A tyrosine sits in a loop near the end of the target chain, offering a partner an aromatic ring to lean on and a backbone to hydrogen-bond with. The target is a YopX domain-containing protein from Bacillus, possibly just one domain of it, and our binder is a nanobody. Every structure and outcome here is computed rather than measured, and could be mistaken.

The target: MIKFNYFDEESNRMVSWSELCSNENFEIRAFEDGLFLFDMSRRDECGYEYEMKGTFYLFSGKKDMHNREIYDGHLMHVKGHSVPFIVTLQEGSFMLEAKDNTLSMALSPYQSDEIEIAGDIYQLV

The starting nanobody: DVQLQESGGGLVQAGGSLRLSCAASGSIASFVNKGWWRQAPGKEREFVARIVYRGPILLADSVKGRFTISIDSAENTLALQMNRLKPEDTAVYYCFAADESTYWGQGTQVTVSS

In silico complex, binder last:
């Protein structure tokens, strides 16, 4: 299943797939060089449709121990490891990278009961 | 706890430049989110710039094209290069570094005279 979250630089928040789908003012457009998000309630200084500035984060296809969907950019606790990991998409594969750069592991072998979402790379606690 | 200490603040004339540094007791590069906020007298804190692990470098619209954020791995510092300073850039600048928790520095004063 292809879906994603979107980090909006202007509002400094992560917009979930659910909100992207439910907000009638959001429109995702595909171009040769990728996907872009537009806010149809706004216009730029030239009068064109407002292109939002941000980054898409892909769904990994996996869920954590609380049945929460794991996305690129999530911070993870992994069974058997004391350091947290970051979900990254590298060369077509989702990886768990230790934040101290000591270890990189594939996400795919882990069962849901072995992994837990602890946050994302943008959050300030 | 991680300790953060800012330096490089001071008084500068409008149009001038300053370079702020933030030293950390641990590796600054290991934090997933690190950057700068500022607070002018009587105003709310304002986001300035940050570096996100494998994400974009983000700058507030008010400083784009004038400020640059970087990591100096040799010095283990987070730097903010501030060019073409304006009186409205006058504030206390705070370094932050975050992963599961957020750590803040004590702040360094930047004053831009007209």
């Amino acid at each position: 299943m292809i879906k994603f979250n979107y980090f909006d630089e202007e509002s400094n928040r992560m917009v979930s797939w659910s909100e992207l789908c439910s907000n009638e003012n959001f429109e995702i457009r595909a171009f040769e060089d990728g996907l872009f998000l537009f806010d149809m309630s706004r216009r730029d200084e030239c009068g064109y449709e407002y292109e939002m500035k941000g980054t898409f984060y892909l769904f990994s296809g996996k869920k954590d121990m609380h049945n929460r969907e794991i996305y690129d950019g999530h911070l993870m606790h992994v069974k058997g490891h004391s350091v947290p990991f970051i979900v990254t998409l590298q060369e077509g594969s989702f990886m768990l990278e230790a934040k101290d750069n000591t270890l990189s592991m594939a996400l795919s072998p882990y069962q849901s009961d072995e992994i837990e979402i602890a946050g994302d790379i943008y959050q300030l606690v | 706890d991680v300790q953060l200490q800012e330096s490089g603040g001071g008084l500068v004339q409008a149009g001038g430049s300053l370079r702020l540094s933030c030293a950390a007791s641990g590796s600054i590069a290991s934090f997933v989110n690190k950057g700068w906020w500022r607070q002018a007298p009587g105003k709310e804190r304002e986001f300035v710039a940050r570096i996100v692990y494998r994400g974009p470098i983000l700058l507030a619209d008010s400083v784009k094209g004038r400020f640059t954020i970087s990591i100096d791995s040799a010095e283990n510092t987070l730097a903010l290069q501030m060019n073409r300073l304006k009186p409205e850039d006058t504030a206390v600048y705070y370094c932050f570094a975050a992963d599961e928790s957020t750590y803040w520095g004590q702040g360094t004063q930047v004053t831009v005279s007209s």

Numbering runs sequentially along each chain, so our tyrosine is the target's Tyr122. Each step makes swaps in the binder and is compared with the parent sequence, the best design so far.

Can you tell me whether Tyr53Asp + Pro56Trp + Ser101Arg improves or worsens predicted binding? It worsens it, and no reliable pose emerges. In CDR2, Tyr53 rests on the target's Ile86 and hydrogen-bonds to its Glu97, which an aspartate might repel. The other swaps put bulk where Pro56 meets target Tyr122 and where Ser101 grazes target Val125, so the blame cannot be divided.

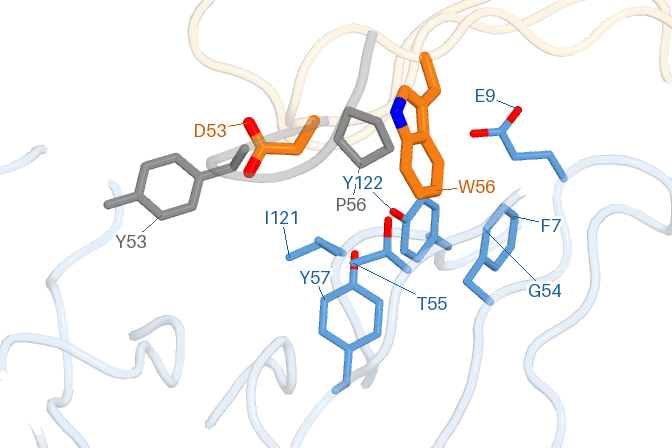
Tyr53Asp and Pro56Trp with target Tyr57, Ile121 and Tyr122; old side chains are gray, new ones orange and target residues blue. Throughout, dashed lines are the polar contacts of just the one model drawn; the text counts only contacts that most of the models share.

With Ser30Thr + Tyr53Glu + Phe96Leu, would the binder hold on more firmly? No, less firmly, the prediction says, and its placement becomes uncertain. Ser30 only brushes the target's Lys99. The likelier costs are an acid facing target Glu97 and the loss of Phe96's ring against target Leu124.

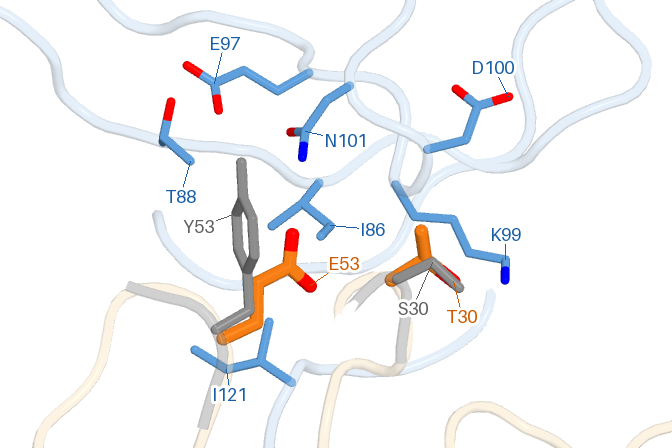
Tyr53Glu and Ser30Thr, laid onto the parent's pose, with target Ile86, Glu97 and Lys99.

Does Arg50Val + Arg54His + Phe96Glu make this binder stickier? No, it is predicted to be less sticky, with no dependable pose. Arg50 hydrogen-bonds to the target's Asn12 and Tyr122 backbone, and Arg54 forms a salt bridge with its Glu97. Both arginines go, while a charge replaces the ring beside greasy target Leu124; any of these might contribute.

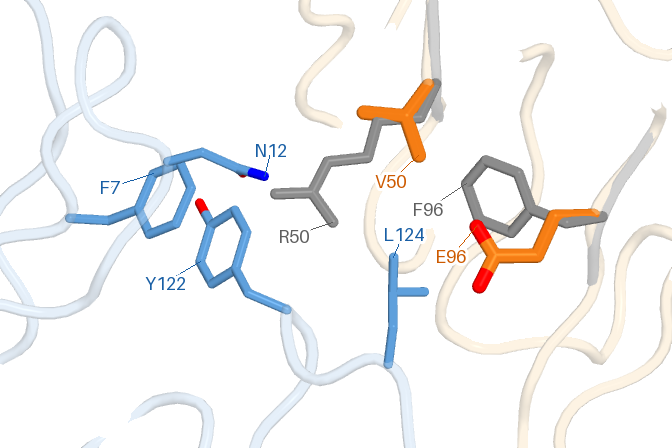
Arg50Val and Phe96Glu, laid onto the parent's pose, with target Asn12, Tyr122 and Leu124.

Is Tyr53Arg + Ala98Pro tolerated without loss of affinity? No, predicted affinity falls and the docking is unresolved. Arginine could complement the target's Glu97, but may cover its Ile86 less well than a ring. Proline might also distort CDR3, where Ala98 lightly touches target Gln123 and Leu124.

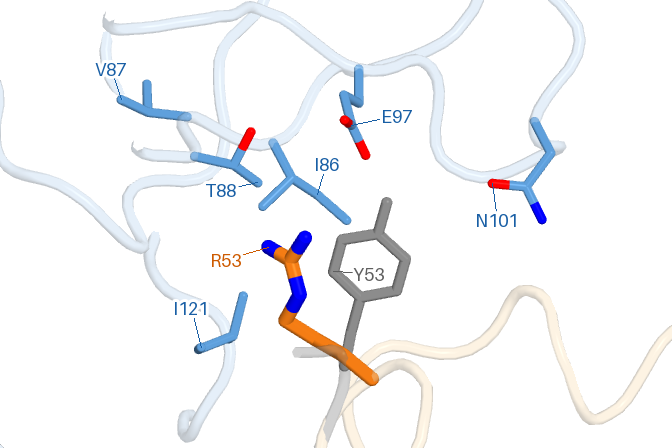
Tyr53Arg, laid onto the parent's pose, with target Ile86, Thr88 and Glu97.

Which direction does predicted affinity move with Val52Trp + Pro56Ala? Downward, without a trustworthy pose. Val52 nestles against the target's Ile121 and Tyr122, and Pro56 against that same tyrosine. Tryptophan may crowd the spot, while alanine offers less surface.

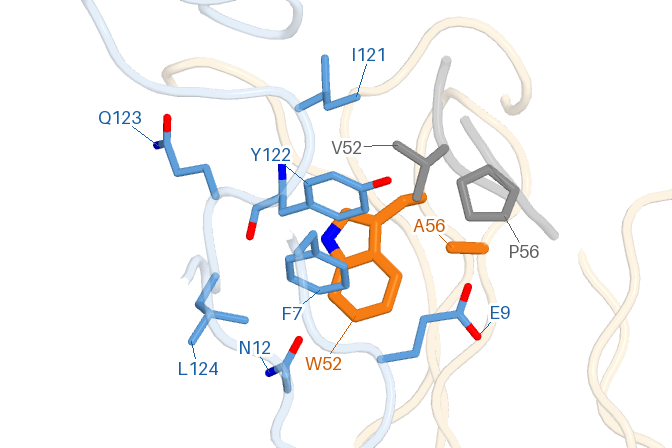
Val52Trp and Pro56Ala with target Phe7, Ile121 and Tyr122.

Should Arg54Lys + Leu58Pro + Glu100Ser go into affinity maturation? No; it seems to undermine predicted binding, and the binder finds no clear seat. Lysine keeps the charge facing target Glu97. Proline, however, replaces a leucine lying across the target's Phe7, Glu9 and Tyr122, and serine may fall short of target His77, which Glu100 hydrogen-bonds to.

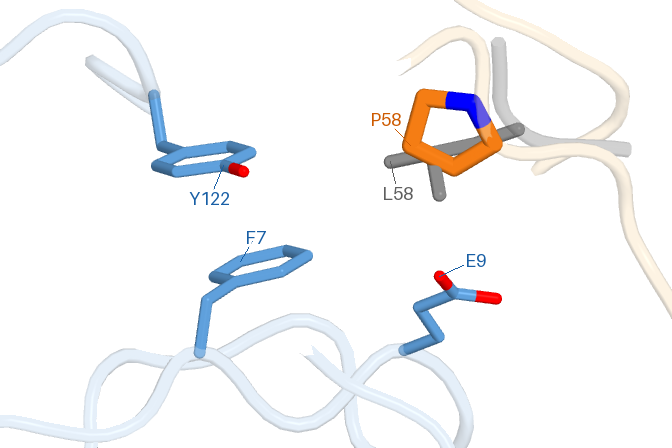
Leu58Pro with target Phe7, Glu9 and Tyr122.

Does Val52Leu improve or worsen predicted binding? It worsens it, leaving the pose in doubt. This lone swap stays hydrophobic but adds a carbon and moves the branch point. We can infer that the fit against the target's Ile121 and Tyr122 depends on shape.

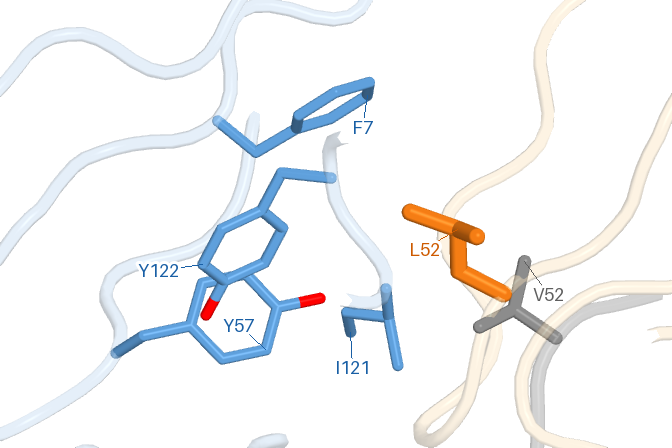
Val52Leu with target Ile121 and Tyr122.

Would Val32Thr + Asn33His + Tyr53Ala give a firmer hold? No, a looser one is expected, with no convincing arrangement. In CDR1, threonine brings a hydroxyl to Val32's greasy contact with target Ile86 and Ile121, and histidine may disturb Asn33's hydrogen bond to the target's Tyr122 backbone. Alanine also removes the ring from target Ile86.

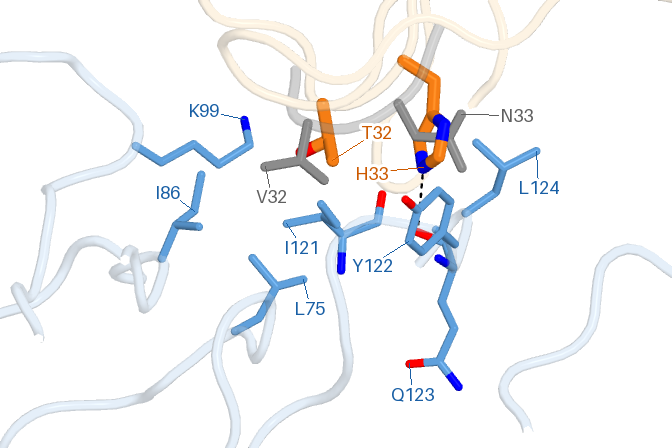
Asn33His and Val32Thr with target Ile86, Ile121 and Tyr122.

Is the binder stickier with Ser30Asp + Arg54Gly? No, it is modelled as less sticky, and its position is unclear. An aspartate near the target's Lys99 sounds attractive, but Ser30 hardly reaches that lysine. Glycine gives up the salt bridge to target Glu97 and may loosen CDR2.

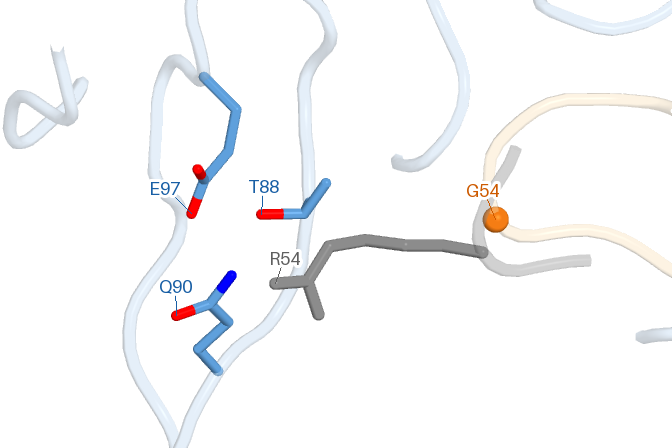
Arg54Gly with target Thr88, Gln90 and Glu97.

Can the binder tolerate Gly55Asp + Asp99Phe + Glu100Arg? No, computed affinity is lost, along with a credible pose. Gly55 has no lasting contact, but in CDR3 the binder's Asp99 pairs with the target's Lys99, and its Glu100 with target His77. Removing both acids and adding a positive charge plausibly mismatches this patch.

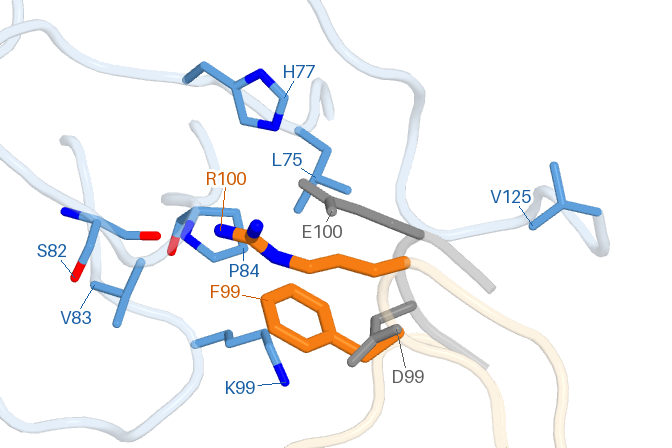
Glu100Arg and Asp99Phe, laid onto the parent's pose, with target His77, Pro84 and Lys99.

Where does predicted affinity go with Leu58Tyr? Downward, and the complex cannot be placed reliably. Leu58 touches the target's Phe7, Glu9 and Tyr122, so another aromatic looks natural. Perhaps a broad, rigid ring cannot settle where a narrower chain can.

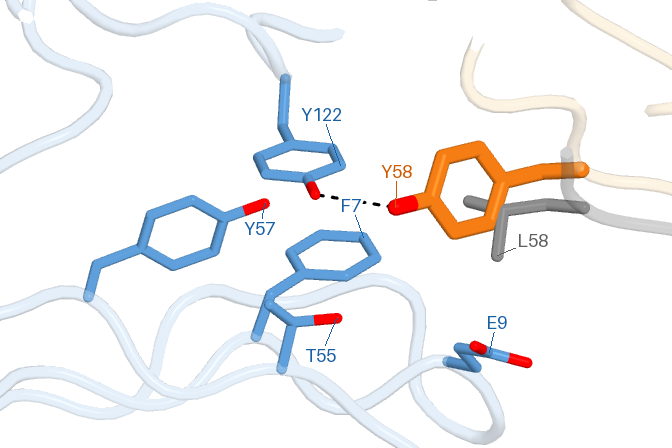
Leu58Tyr with target Phe7, Glu9 and Tyr122.

Does Arg50Met belong in a maturation round? No; it appears to weaken modelled binding, and the pose is unsettled. Methionine could still lean on the target's Tyr122, but cannot reproduce arginine's hydrogen bonds to that backbone and to target Asn12. In this parent sequence, nothing seems to replace them.

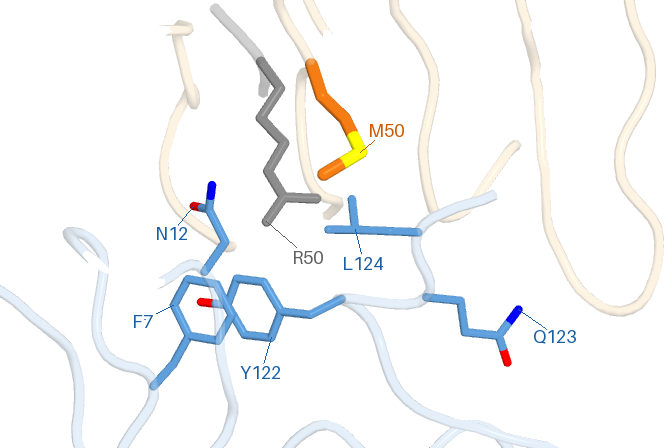
Arg50Met with target Asn12 and Tyr122.

Can you tell whether Arg54Met helps or hurts predicted binding? It hurts, with no well-defined complex. A neutral side chain cannot keep the salt bridge to the target's Glu97, which probably helps hold this particular parent in place.

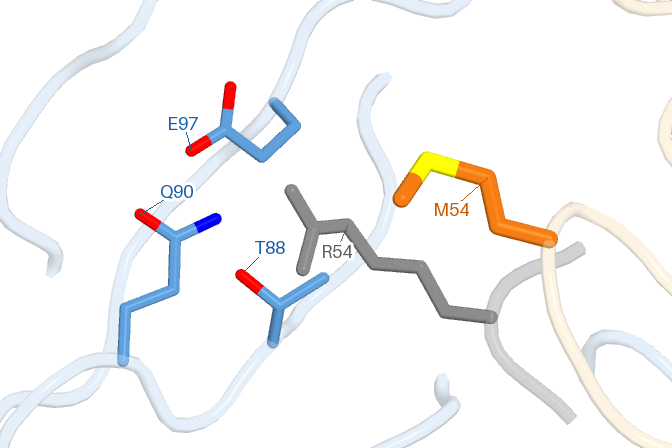
Arg54Met with target Thr88, Gln90 and Glu97.

Would the binder grip more firmly with Val52Arg + Phe96Ile? No, less firmly in the prediction, and no pose stands out. Arginine brings length and charge to the snug contact with target Ile121 and Tyr122, a likely misfit. Isoleucine also alters the surface offered to target Leu124.

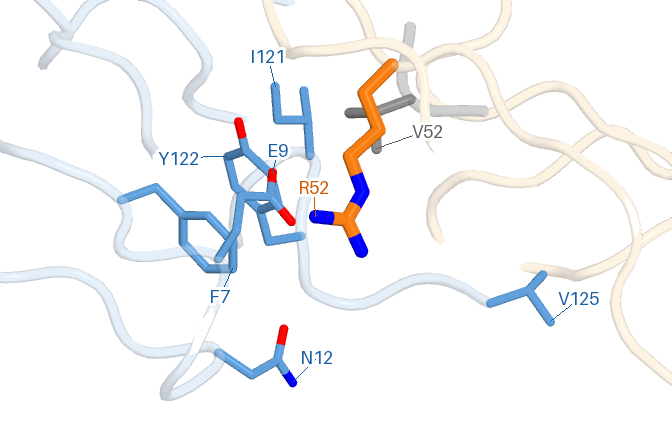
Val52Arg with target Phe7, Ile121 and Tyr122.

Does Asn33Arg + Val52Gly add stickiness? No, it is predicted to take some away, and the binding mode is uncertain. Glycine leaves no side chain against the target's Ile121 and Tyr122, and arginine may be too long to copy Asn33's bond to the target backbone.

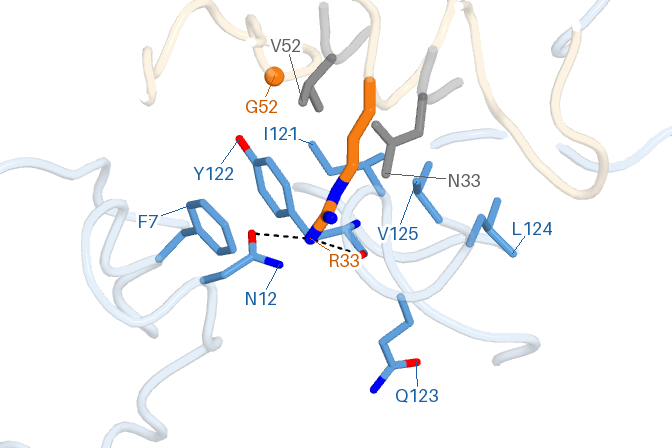
Asn33Arg and Val52Gly with target Ile121, Tyr122 and Gln123.

Is Val32Leu + Tyr53Trp tolerated? Yes, and predicted affinity even improves, so this becomes the parent sequence. Leu32 keeps the target's Ile86 and trades its Ile121 for Leu75 and Lys99. Trp53 gives up tyrosine's hydrogen bond to target Glu97, but spreads over that residue, Ile86 and Thr88, and hydrogen-bonds to the target's Lys99 backbone. Broader coverage of this largely nonpolar surface probably helps, though neither swap is tested alone.

Elsewhere, binder Asn33 moves its backbone partner from target Tyr122 to Ile121 and touches Leu124. Binder Arg54 gains a hydrogen bond to target Asn101, while binder Glu100 lets go of target His77.

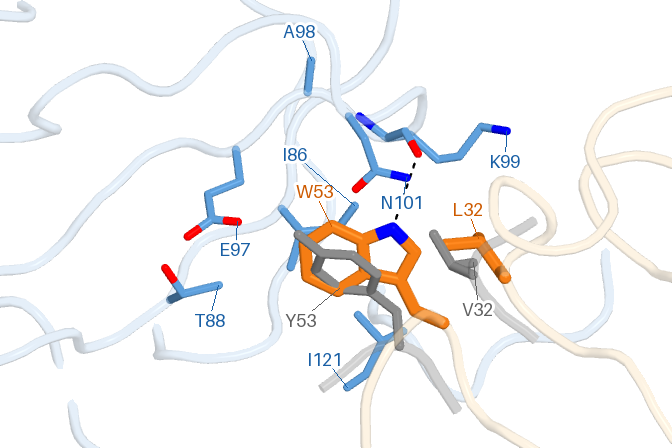
Tyr53Trp and Val32Leu with target Ile86, Thr88, Glu97 and Lys99.

Which way does predicted affinity move with Pro56Lys? Upward, and the swap joins the parent sequence. Proline simply rests against the target's Tyr122, whereas lysine hydrogen-bonds to it and to target Thr55. A long, flexible donor evidently suits this polar edge. The binder's Asp99 also gains a backbone hydrogen bond with target Gln123, and its Trp37 takes over from Asn33 on target Leu124, although its Asp61 now approaches the like-charged target Glu10.

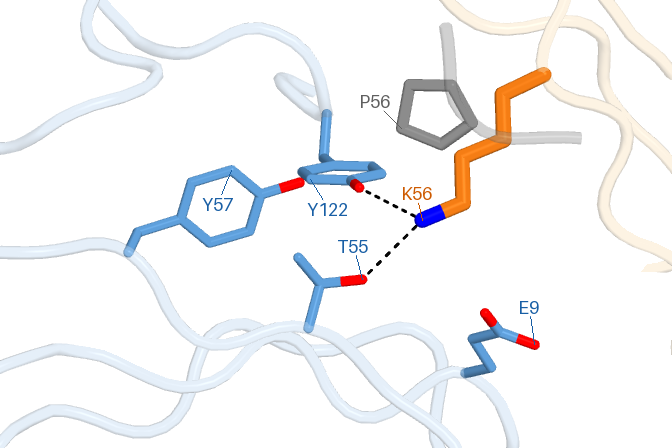
Pro56Lys with target Thr55, Tyr57 and Tyr122.

Should Arg50Ala + Arg54Pro + Leu58Arg go into affinity maturation? Yes; it seems to boost predicted binding, and all are kept. Ala50 and Pro54 make no lasting contact, surrendering the arginines' bonds to the target's Asn12, Tyr122, Glu97 and Asn101. Arg58 retains leucine's contacts with target Phe7, Glu9 and Tyr122, and adds a salt bridge to Glu9 and a hydrogen bond to Asn12. Binder Leu32 reaches target Ile121 and Asn33 returns to the target's Tyr122 backbone, while Trp37 and Phe96 leave target Leu124.

Why can the binder now spare arginines whose replacement hurt before? Arg58 may take over Arg50's role at target Asn12, and Trp53 may make the Arg54 salt bridge less necessary. These are inferences, since the swaps arrive together.

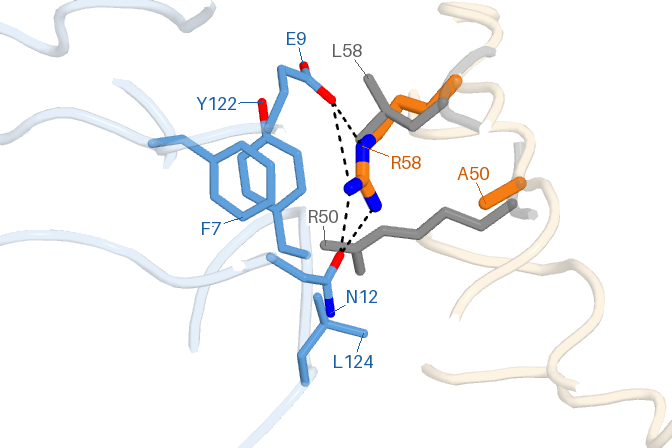
Leu58Arg and Arg50Ala with target Phe7, Glu9, Asn12 and Tyr122.

The best design overall carries Val32Leu + Arg50Ala + Tyr53Trp + Arg54Pro + Pro56Lys + Leu58Arg. Its predicted binding is far better than the starting nanobody's, and its modelled interface is confident.

Its sequence: DVQLQESGGGLVQAGGSLRLSCAASGSIASFLNKGWWRQAPGKEREFVAAIVWPGKIRLADSVKGRFTISIDSAENTLALQMNRLKPEDTAVYYCFAADESTYWGQGTQVTVSS

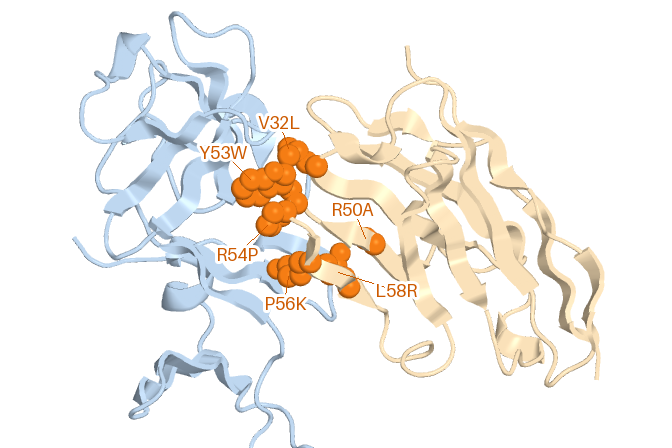
The whole final complex, target pale blue and binder pale orange, with side chains that differ from the start as orange spheres.

So what does this target want? The predictions favor surrounding its Tyr122: a compact valine at binder position 52, an asparagine at 33 to bond with the backbone, and long basic side chains at 56 and 58. In the final model, Lys56 hydrogen-bonds to target Tyr57 and Tyr122, while Arg58 combines packing with bonds to target Glu9 and Asn12. Over the target's Ile86, they favor generous hydrophobic cover, with leucine at 32 and tryptophan at 53. Binder acids complete the picture: Asp99 faces target Lys99, Asp61 target Lys53, and Glu100 again meets target His77.

The predictions discourage resizing Val52, putting a ring at 58, and, on evidence from combined swaps, placing small or charged residues at 53 or stripping the CDR3 acids. They also discourage removing Arg50 or Arg54 alone, since those prove dispensable only alongside other changes that appear to supply contacts of their own.